Single mutations in a nanobody against the winged helix domain of Hydrogenophaga DprA

Target, DprA winged helix domain-containing protein (Hydrogenophaga), possibly one domain of the full protein: MLYTKTPQAWSTLPHPDVLGREAHTVILMANGRRSLRELSLLIGSDVTDLAFELCESGYLQPAAPAAQEQLLNE

Starting binder, a 120-residue nanobody: QVQLVESGGGLVQAGGSLRLSCAASGSISSIGIVGWYRQAPGKQREVVATSDRLGITNYADSVKGRFTISRDNDKNTVDLQMNNLKPEDTADYYCRAREPGDGFRFTYYWGQGTQVTVSS

Predicted starting complex, target first:
Amino acid sequence: MLYTKTPQAWSTLPHPDVLGREAHTVILMANGRRSLRELSLLIGSDVTDLAFELCESGYLQPAAPAAQEQLLNE
Amino acid sequence: QVQLVESGGGLVQAGGSLRLSCAASGSISSIGIVGWYRQAPGKQREVVATSDRLGITNYADSVKGRFTISRDNDKNTVDLQMNNLKPEDTADYYCRAREPGDGFRFTYYWGQGTQVTVSS
């Protein structure tokens, strides 16, 4: 599953103190082309629980099926 | 360290209203996102509503237009106003907060829950 920002996330990006530095970093790096495993590898920490919290709160969402299919086909 | 106590649950007829309250015993200002969650018997816990420090809210599709989350920094509370209740809203309702941890390690604080039963 690849993750991307929601409109809500875009509005909070200029304000890193709203969600804290760690959540802000995960949101920044969720570009619709990265899985939670890839995000965790790039960040150097397991971000699975934090990413699920951000999904529940409306900051992250699964990438559109077309974008996910294109990435899988490389 | 944050302790959370929910109140306001009970038995209500379909179409009725309840107001849940979550009182925090700590600095709620250190929490980026606070939310209400629910778990019906035999189902997974699901998010109902969340509020961030800017007052931006998010709602589950099943409750949009019926439920309103509000955050009161003076009272250190997070309330959930539930209107036009339906039998499918029957569940245990939980307040959750997250205290920032060391790096990407977090402590999630949950209240004990408050039962809402909506009869038809």
């Amino acid at each position: 599953m690849l993750y991307t920002k929601t409109p809500q996330a875009w509005s909070t990006l200029p304000h890193p103190d709203v969600l804290g530095r760690e959540a802000h970093t995960v949101i920044l790096m969720a570009n619709g082309r990265r899985s939670l495993r890839e995000l965790s590898l790039l960040i150097g920490s397991d971000v699975t629980d934090l990413a699920f919290e951000l999904c529940e709160s409306g900051y992250l969402q699964p990438a559109a099926p077309a974008a996910q299919e294109q990435l899988l086909n490389e | 360290q944050v302790q959370l106590v929910e109140s306001g649950g009970g038995l209500v007829q379909a179409g009725g209203s309840l107001r849940l309250s979550c009182a925090a015993s700590g600095s709620i200002s250190s929490i980026g996102i606070v939310g209400w969650y629910r778990q019906a018997p035999g189902k997974q816990r699901e998010v109902v509503a969340t509020s961030d420090r800017l007052g931006i809210t998010n709602y589950a599709d099943s409750v949009k237009g019926r439920f309103t989350i509000s955050r009161d920094n003076d009272k250190n509370t997070v309330d959930l106003q539930m209107n036009n209740l339906k039998p499918e809203d029957t569940a245990d309702y939980y307040c959750r907060a997250r205290e920032p941890g060391d790096g990407f390690r977090f402590t999630y604080y949950w209240g004990q829950g408050t039962q809402v039963t909506v009869s038809s």

DprA proteins take part in natural transformation, the uptake of DNA by bacteria. No experimental measurements enter this work: the structures and the effects on binding are all computational predictions. Residues are numbered sequentially along each chain as shown, so the nanobody numbers do not follow a standard antibody scheme.

The target site combines helical residues (Q8, S11, T12, R21, E22, A23, I43, L50, E53, E56 and S57) with loop residues (H15, D17, V18, L19, G20, S45, G58 and Y59). It is a mixed surface. V18, L19, A23, I43 and L50 offer nonpolar contact, Y59 offers an aromatic ring with a polar group, and D17, E22, E53 and E56 carry negative charge. The binder can reach it with its three variable loops, CDR1, CDR2 and CDR3. The starting binder is not placed on the target with confidence, so its own contacts cannot be described reliably. Each candidate below carries one mutation and is compared with the current lead, which at first is the starting binder.

The first candidate carries I56→L in CDR2. It is predicted to improve binding and becomes the current lead. No reliable contact can be assigned to I56 beforehand, whereas L56 is modelled against Q8 of the target. Leucine and isoleucine are equally nonpolar and similar in size, so the difference probably lies in side-chain shape, though without a trustworthy earlier model this stays tentative.

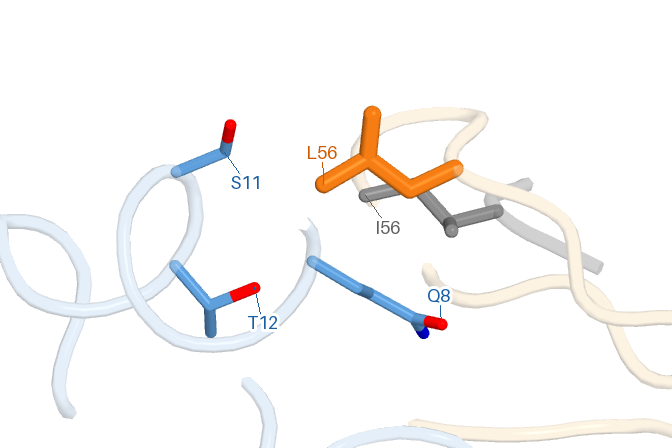
Close-up of I56→L, with the old side chain in gray, the new one in orange and the target's Q8, S11 and T12 in blue. Here and below, any dashes link polar atoms that lie close in one sampled model; the description keeps to bonds found in a majority of the models.

The next candidate places F106→W in CDR3 of the current lead. Binding is predicted to stay about the same, and the lead is kept. F106 rests on the target's A23 and L50; W106 keeps both and extends to E53 and L54. Elsewhere, the binder's I33 meets S57, Y37 hydrogen-bonds to E56, and F104 reaches V26. A larger aromatic surface makes more contacts here, but apparently not more valuable ones.

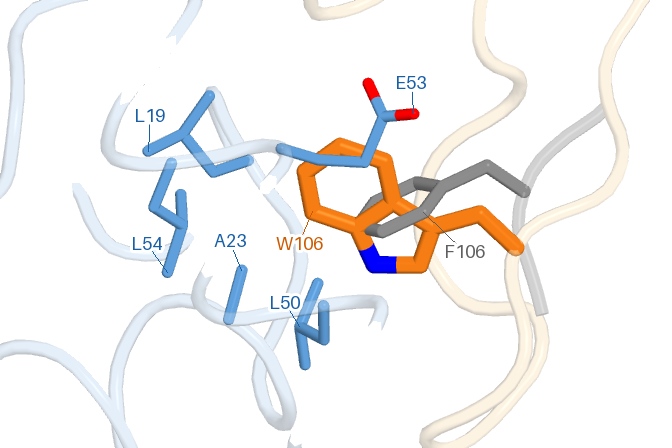
Close-up of F106→W, showing the target's L19, A23, L50, E53 and L54.

D52→E, in CDR2, is the mutation in the following candidate. It is predicted to impair binding, so D52 stays. In the lead, D52 hydrogen-bonds to the target's Y59 and also lies against its ring. With E52 the model no longer gives a dependable placement. The negative charge is retained, so the likely problem is the extra length of glutamate.

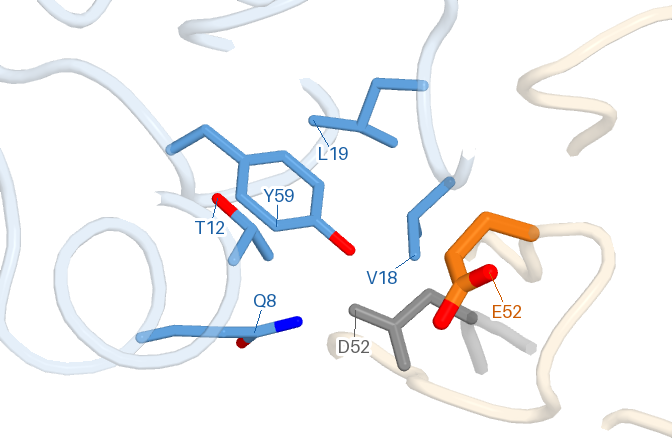
Close-up of D52→E, showing the target's Q8, T12, V18, L19 and Y59.

In CDR1, the candidate with I33→F is also predicted to impair binding, and I33 is retained. I33 sits against L19 and Y59 of the target, a nonpolar side chain facing another nonpolar residue and an aromatic one. F33 leaves the complex without a reliable modelled arrangement. The bulkier ring may be too large for this position, even though its nonpolar character is suitable.

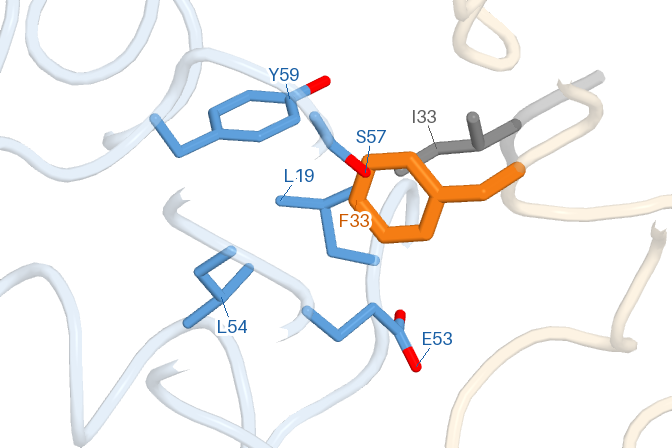
Close-up of I33→F, showing the target's L19, E53, L54, S57 and Y59.

Position 56 is revisited with L56→F, and the prediction is essentially no change in binding. The lead keeps L56. That leucine contacts Q8, while F56 contacts both Q8 and S11. The added neighbor is a small polar residue, which probably offers a nonpolar ring little benefit.

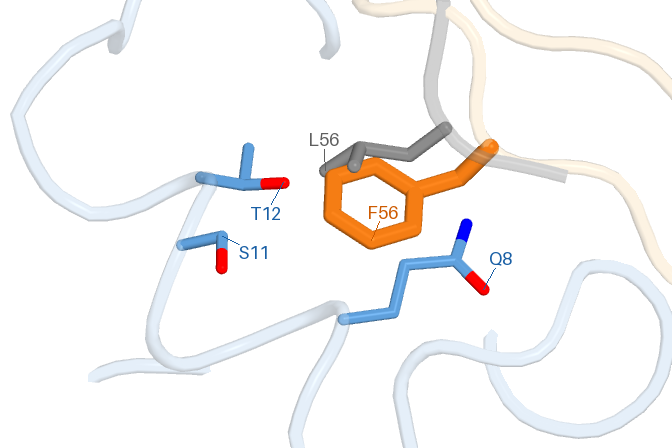
Close-up of L56→F, showing the target's Q8, S11 and T12.

The candidate bearing G101→K in CDR3 is predicted to bind about as well as the current lead, which is not replaced. G101 makes only marginal contact with the target's E22, and K101 settles into no lasting contact at all. A new hydrogen bond appears between the binder's Y108 and E53. The lysine has the right charge to attract E22, but opposite charge seems to count for little when the side chain does not engage its partner.

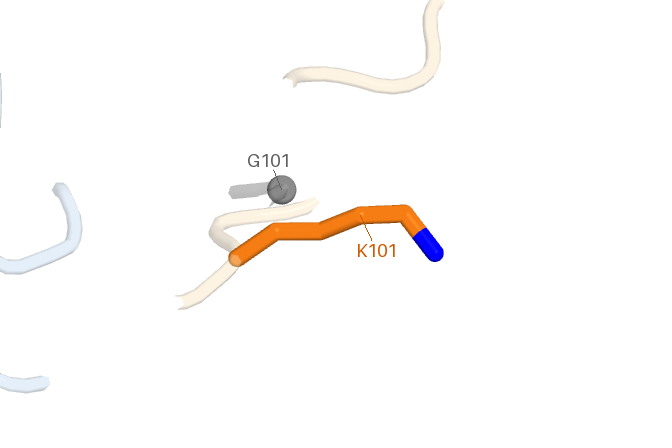
Close-up of G101→K, where no target residue is close enough to be drawn.

R53→S, in CDR2, leaves predicted binding roughly level, and R53 remains in the lead. The arginine forms a salt bridge with D17 of the target; S53 loses it and only grazes V18. At the same time, R98 gains a hydrogen bond from its side chain to the backbone of L19, and Y108 gains one to E53. These new polar contacts may compensate for the lost charge pair.

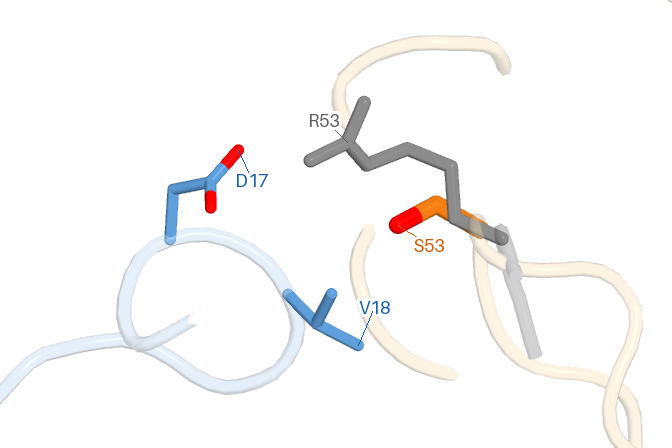
Close-up of R53→S, showing the target's D17 and V18.

A neighboring CDR2 mutation, L54→Y, is predicted to impair binding and is not adopted. L54 lies against T12, H15 and V18 of the target, filling a small area of mixed character. Once tyrosine replaces it, the binder's placement becomes uncertain. The larger, more polar side chain is probably a poor match for the space that leucine occupies.

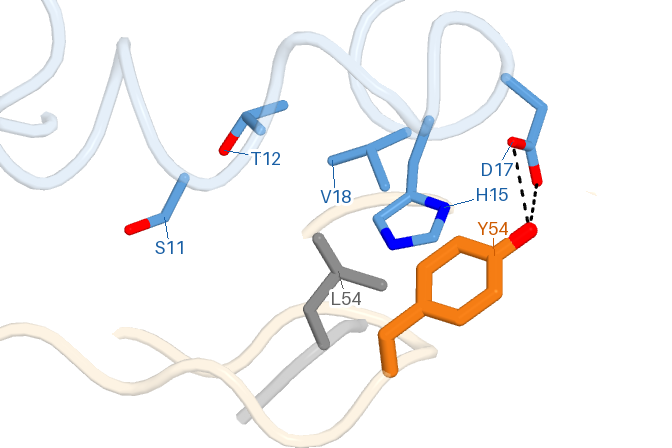
Close-up of L54→Y, showing the target's S11, T12, H15, D17 and V18.

F106→L brings a smaller, nonaromatic side chain to CDR3. Its predicted binding is about equal to that of the current lead, which keeps F106. Where F106 touches A23 and L50, L106 touches D49 and L50. The binder's R98 now lies against E53, and Y108 hydrogen-bonds to the same glutamate. L50 can evidently be met by either a ring or an aliphatic side chain, which may be why so little changes.

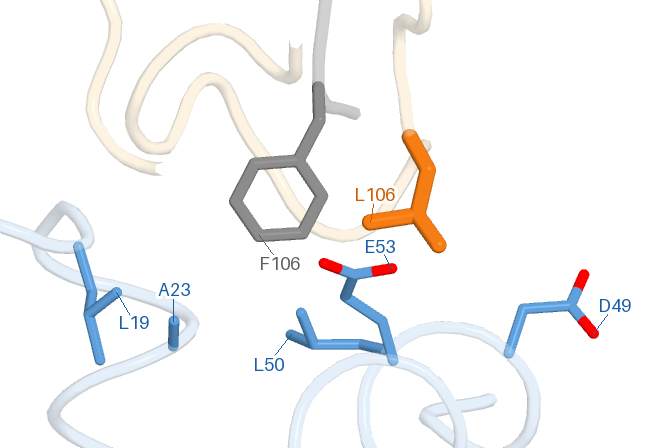
Close-up of F106→L, showing the target's L19, A23, D49, L50 and E53.

The candidate with G103→Y, also in CDR3, shows no meaningful predicted change in binding, and G103 is kept. The glycine has only slight contact with E22 of the target. Y103 lies against E22, and the binder's backbone at this position hydrogen-bonds to it; Y108 again pairs with E53. The gains are visible in the model, yet they bring no predicted benefit, and the contacts alone do not explain why.

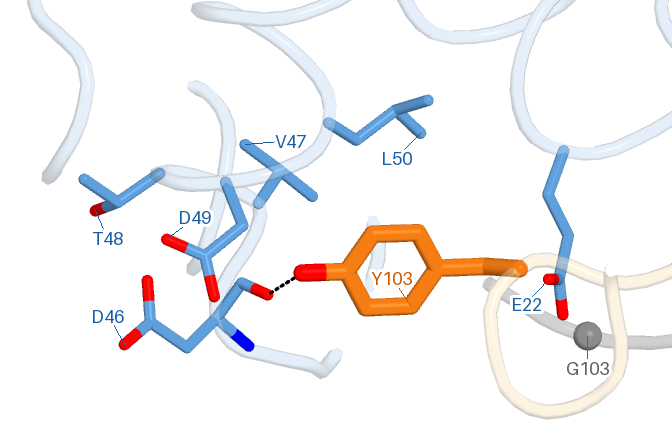
Close-up of G103→Y, showing the target's E22, D46, V47, T48, D49 and L50.

At the same position, G103→L likewise leaves predicted binding nearly unchanged, and the lead stands. L103 also lies against E22, with a hydrogen bond from its own backbone to that residue. An aliphatic side chain has little to offer a charged glutamate, which fits the flat result, although tyrosine, with its polar group, does no better here.

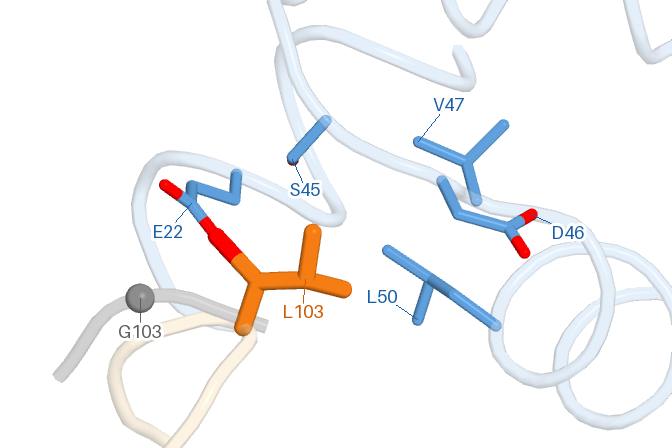
Close-up of G103→L, showing the target's E22, S45, D46, V47 and L50.

D52→F returns to CDR2 and is predicted to impair binding by a large margin. D52 therefore remains. In the lead this aspartate both hydrogen-bonds to Y59 and lies against it; with F52, no dependable arrangement is modelled. Phenylalanine could in principle meet the tyrosine ring, but it has no polar group to replace the hydrogen bond, a probable reason for the loss.

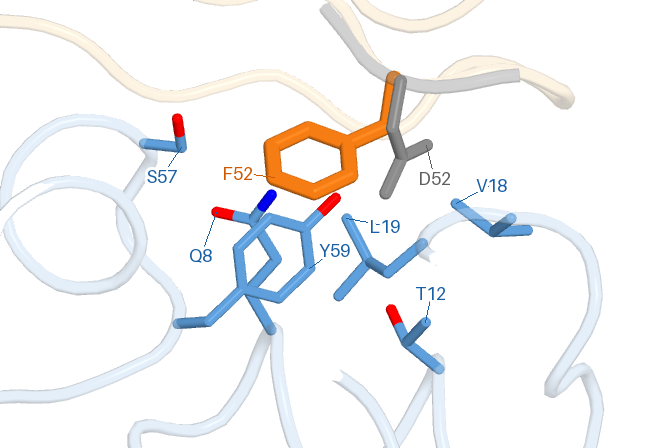
Close-up of D52→F, with the variant laid onto the earlier design's pose and the target's Q8, T12, V18, L19, S57 and Y59 shown.

I33→W tests a still larger ring in CDR1. Binding is predicted to be impaired, and I33 is retained. The isoleucine's contacts with L19 and Y59 give way to a model in which the placement cannot be trusted. As with phenylalanine, excessive bulk is the simplest explanation.

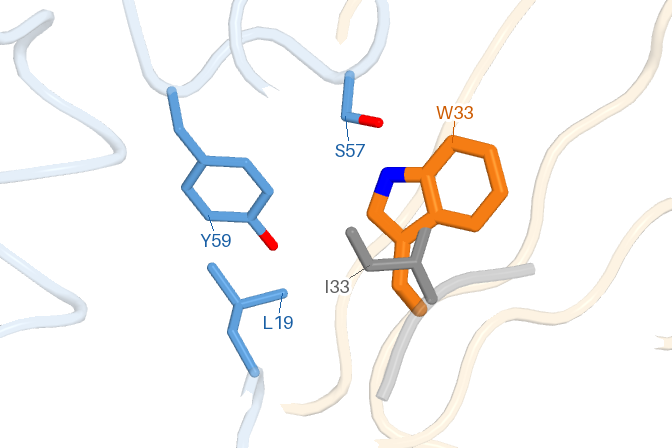
Close-up of I33→W, showing the target's L19, S57 and Y59.

The candidate with I33→L, at the same CDR1 position, is predicted to improve binding and becomes the current lead, now carrying L33 and L56. L33 keeps the same two target neighbors, L19 and Y59. Elsewhere, R98 gains a side-chain hydrogen bond to the backbone of L19, and Y108 gains one to E53. Leucine preserves the size and nonpolar character of isoleucine with a different branching, which may let the surrounding contacts settle better.

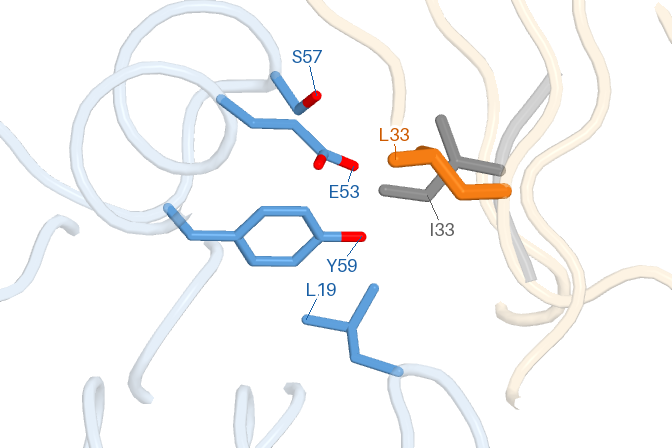
Close-up of I33→L, showing the target's L19, E53, S57 and Y59.

R98→W, in CDR3, is predicted to impair binding relative to this new lead, so R98 stays. The arginine hydrogen-bonds to the backbone of L19 and forms a salt bridge with E53. W98 keeps the hydrogen bond and spreads over L19, A23, L50, E53 and L54, but the salt bridge is gone. Contacts made by D52 with Y59, by L54 with T12, and by N58 with the backbone of E56 also disappear. Broad aromatic contact seems not to repay the lost charge pair and the disturbance in CDR2.

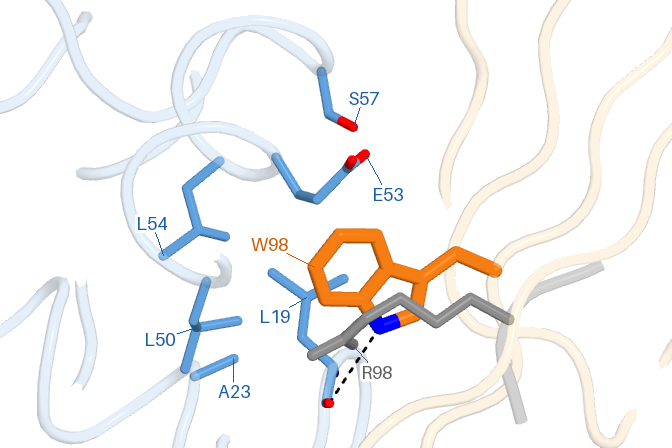
Close-up of R98→W, showing the target's L19, A23, L50, E53, L54 and S57.

A small polar residue is tried in CDR2 with D52→S, and the predicted impairment is large. The lead again keeps D52. Its hydrogen bond and contact with Y59 cannot be traced in the variant, whose placement is unreliable. Serine is polar but shorter than aspartate and uncharged, so it probably cannot do the same job.

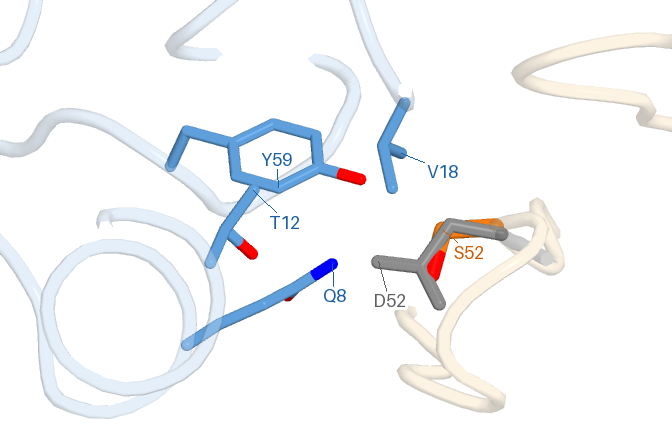
Close-up of D52→S, with the variant laid onto the earlier design's pose and the target's Q8, T12, V18 and Y59 shown.

G32→K adds a long, positively charged side chain to CDR1. It is predicted to impair binding, and G32 is retained. The glycine only skims V18, whereas K32 lies against L19. The binder's Y37 gains a hydrogen bond and further contact with E56, and R96 gains a salt bridge to the same residue. Against this, R53 loses its salt bridge with D17 and R98 its hydrogen bond to the backbone of L19. The new charge contacts apparently do not make up for those already in place.

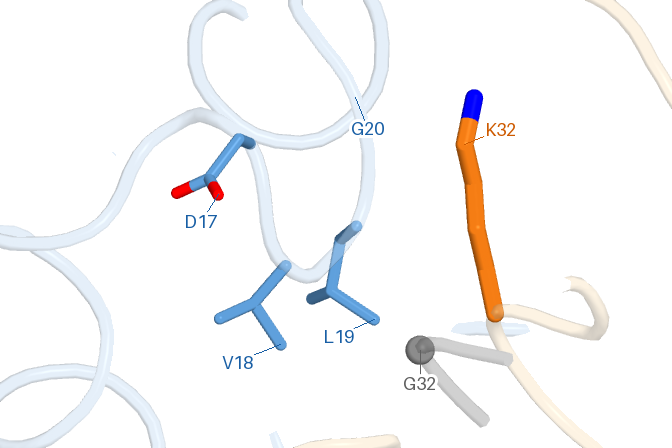
Close-up of G32→K, showing the target's D17, V18, L19 and G20.

The candidate carrying L54→W in CDR2 is predicted to bind far less well than the current lead, which keeps L54. The leucine's neighbors are T12, H15 and V18; with tryptophan there, the model offers no reliable placement. The side chain is much larger than leucine, and size is again the likely difficulty.

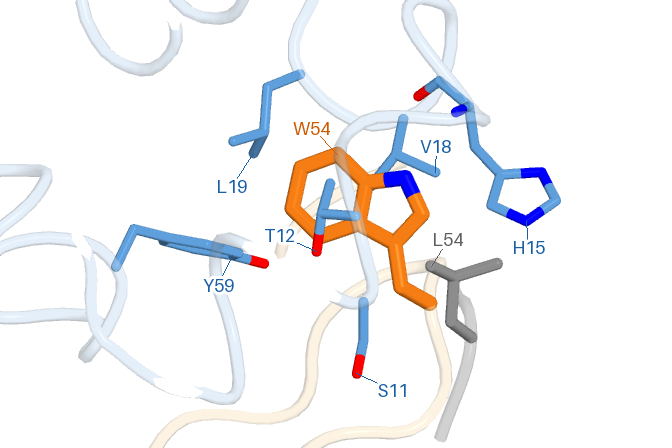
Close-up of L54→W, with the variant laid onto the earlier design's pose and the target's S11, T12, H15, V18, L19 and Y59 shown.

F106→I exchanges the CDR3 ring for a compact, branched aliphatic side chain. It is predicted to improve binding by a large margin and is carried forward. In the lead, F106 lies against L19 and L50; I106 has only slight contact with L19. The direct contacts therefore shrink while the prediction rises, and they do not explain the gain. Relief from an oversized ring is possible, but nothing in the model settles the matter.

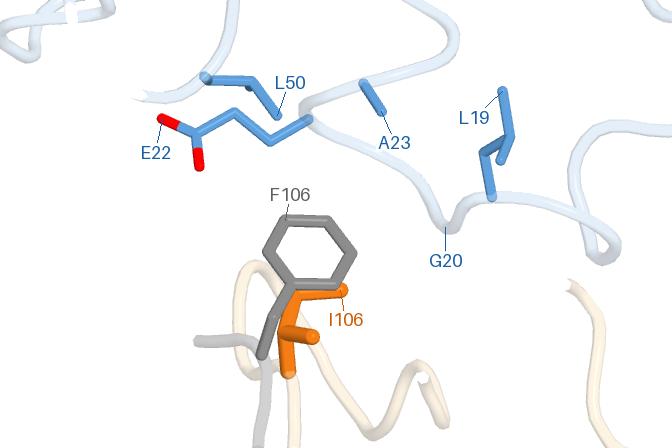
Close-up of F106→I, showing the target's L19, G20, E22, A23 and L50.

This last candidate is the best design overall. It differs from the starting binder by I33→L, I56→L and F106→I, and its predicted binding is far better, with moderate confidence in the modelled interface.

Final binder: QVQLVESGGGLVQAGGSLRLSCAASGSISSIGLVGWYRQAPGKQREVVATSDRLGLTNYADSVKGRFTISRDNDKNTVDLQMNNLKPEDTADYYCRAREPGDGFRITYYWGQGTQVTVSS

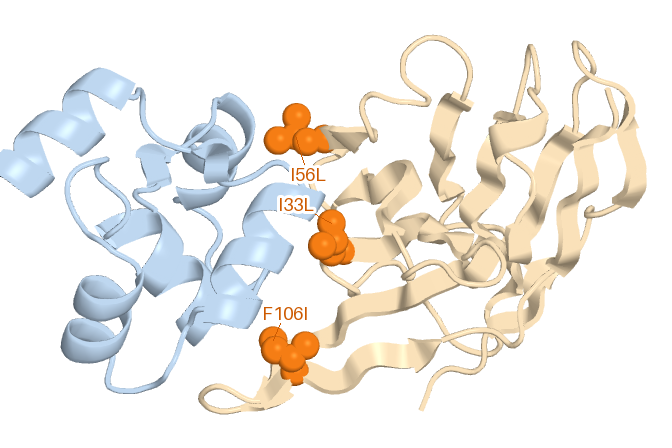
The whole final complex, with the target in pale blue, the binder in pale orange and the side chains that differ from the start as orange spheres.

In the final model, CDR2 supplies much of the interface. D52 hydrogen-bonds to the target's Q8 and Y59, R53 pairs with D17, L54 lies against T12, H15 and V18, and L56 meets Q8. N58 hydrogen-bonds through its side chain to the backbone of E56. From CDR1, L33 covers L19 and Y59. In CDR3, R96 and R98 both form salt bridges with E53, R98 also hydrogen-bonds to the backbone of L19, and Y108 hydrogen-bonds to E53. P100 contacts L19 and G20, while F104 reaches R21, E22 and I43. The framework residue V47 rests on E56.

The predictions favor a binder that meets this target with medium-sized nonpolar side chains near L19, V18 and Y59, framed by well-placed charged and polar groups. Position 33 favors leucine, accepts isoleucine less well, and disfavors phenylalanine and tryptophan. Position 54 favors leucine over tyrosine or tryptophan. Position 52 favors aspartate specifically: glutamate, serine and phenylalanine all fare worse, so neither charge nor polarity alone is enough. Position 56 favors leucine over isoleucine, with phenylalanine about equal to leucine.

Arginine at 98 suits the acidic E53 better than tryptophan does. Arginine at 53 has a sensible partner in D17, but serine is predicted to do about as well, so that salt bridge looks helpful rather than essential. At position 106, isoleucine is strongly favored over phenylalanine. Tryptophan and leucine merely matched phenylalanine, but both were tried before I33→L, so they are not a clean comparison with isoleucine.

The main things to avoid are large aromatic side chains at 33 and 54, any tested replacement of D52, and a lysine at 32, whose arrival coincides with the loss of contacts elsewhere. Added contacts at the edge, such as those of residue 103 with E22, bring no predicted gain. The Y108 hydrogen bond to E53 likewise appears in several candidates that are no better than the lead. For this target, the predictions reward side chains that fit and preserve the surrounding interactions more than they reward a greater number of contacts.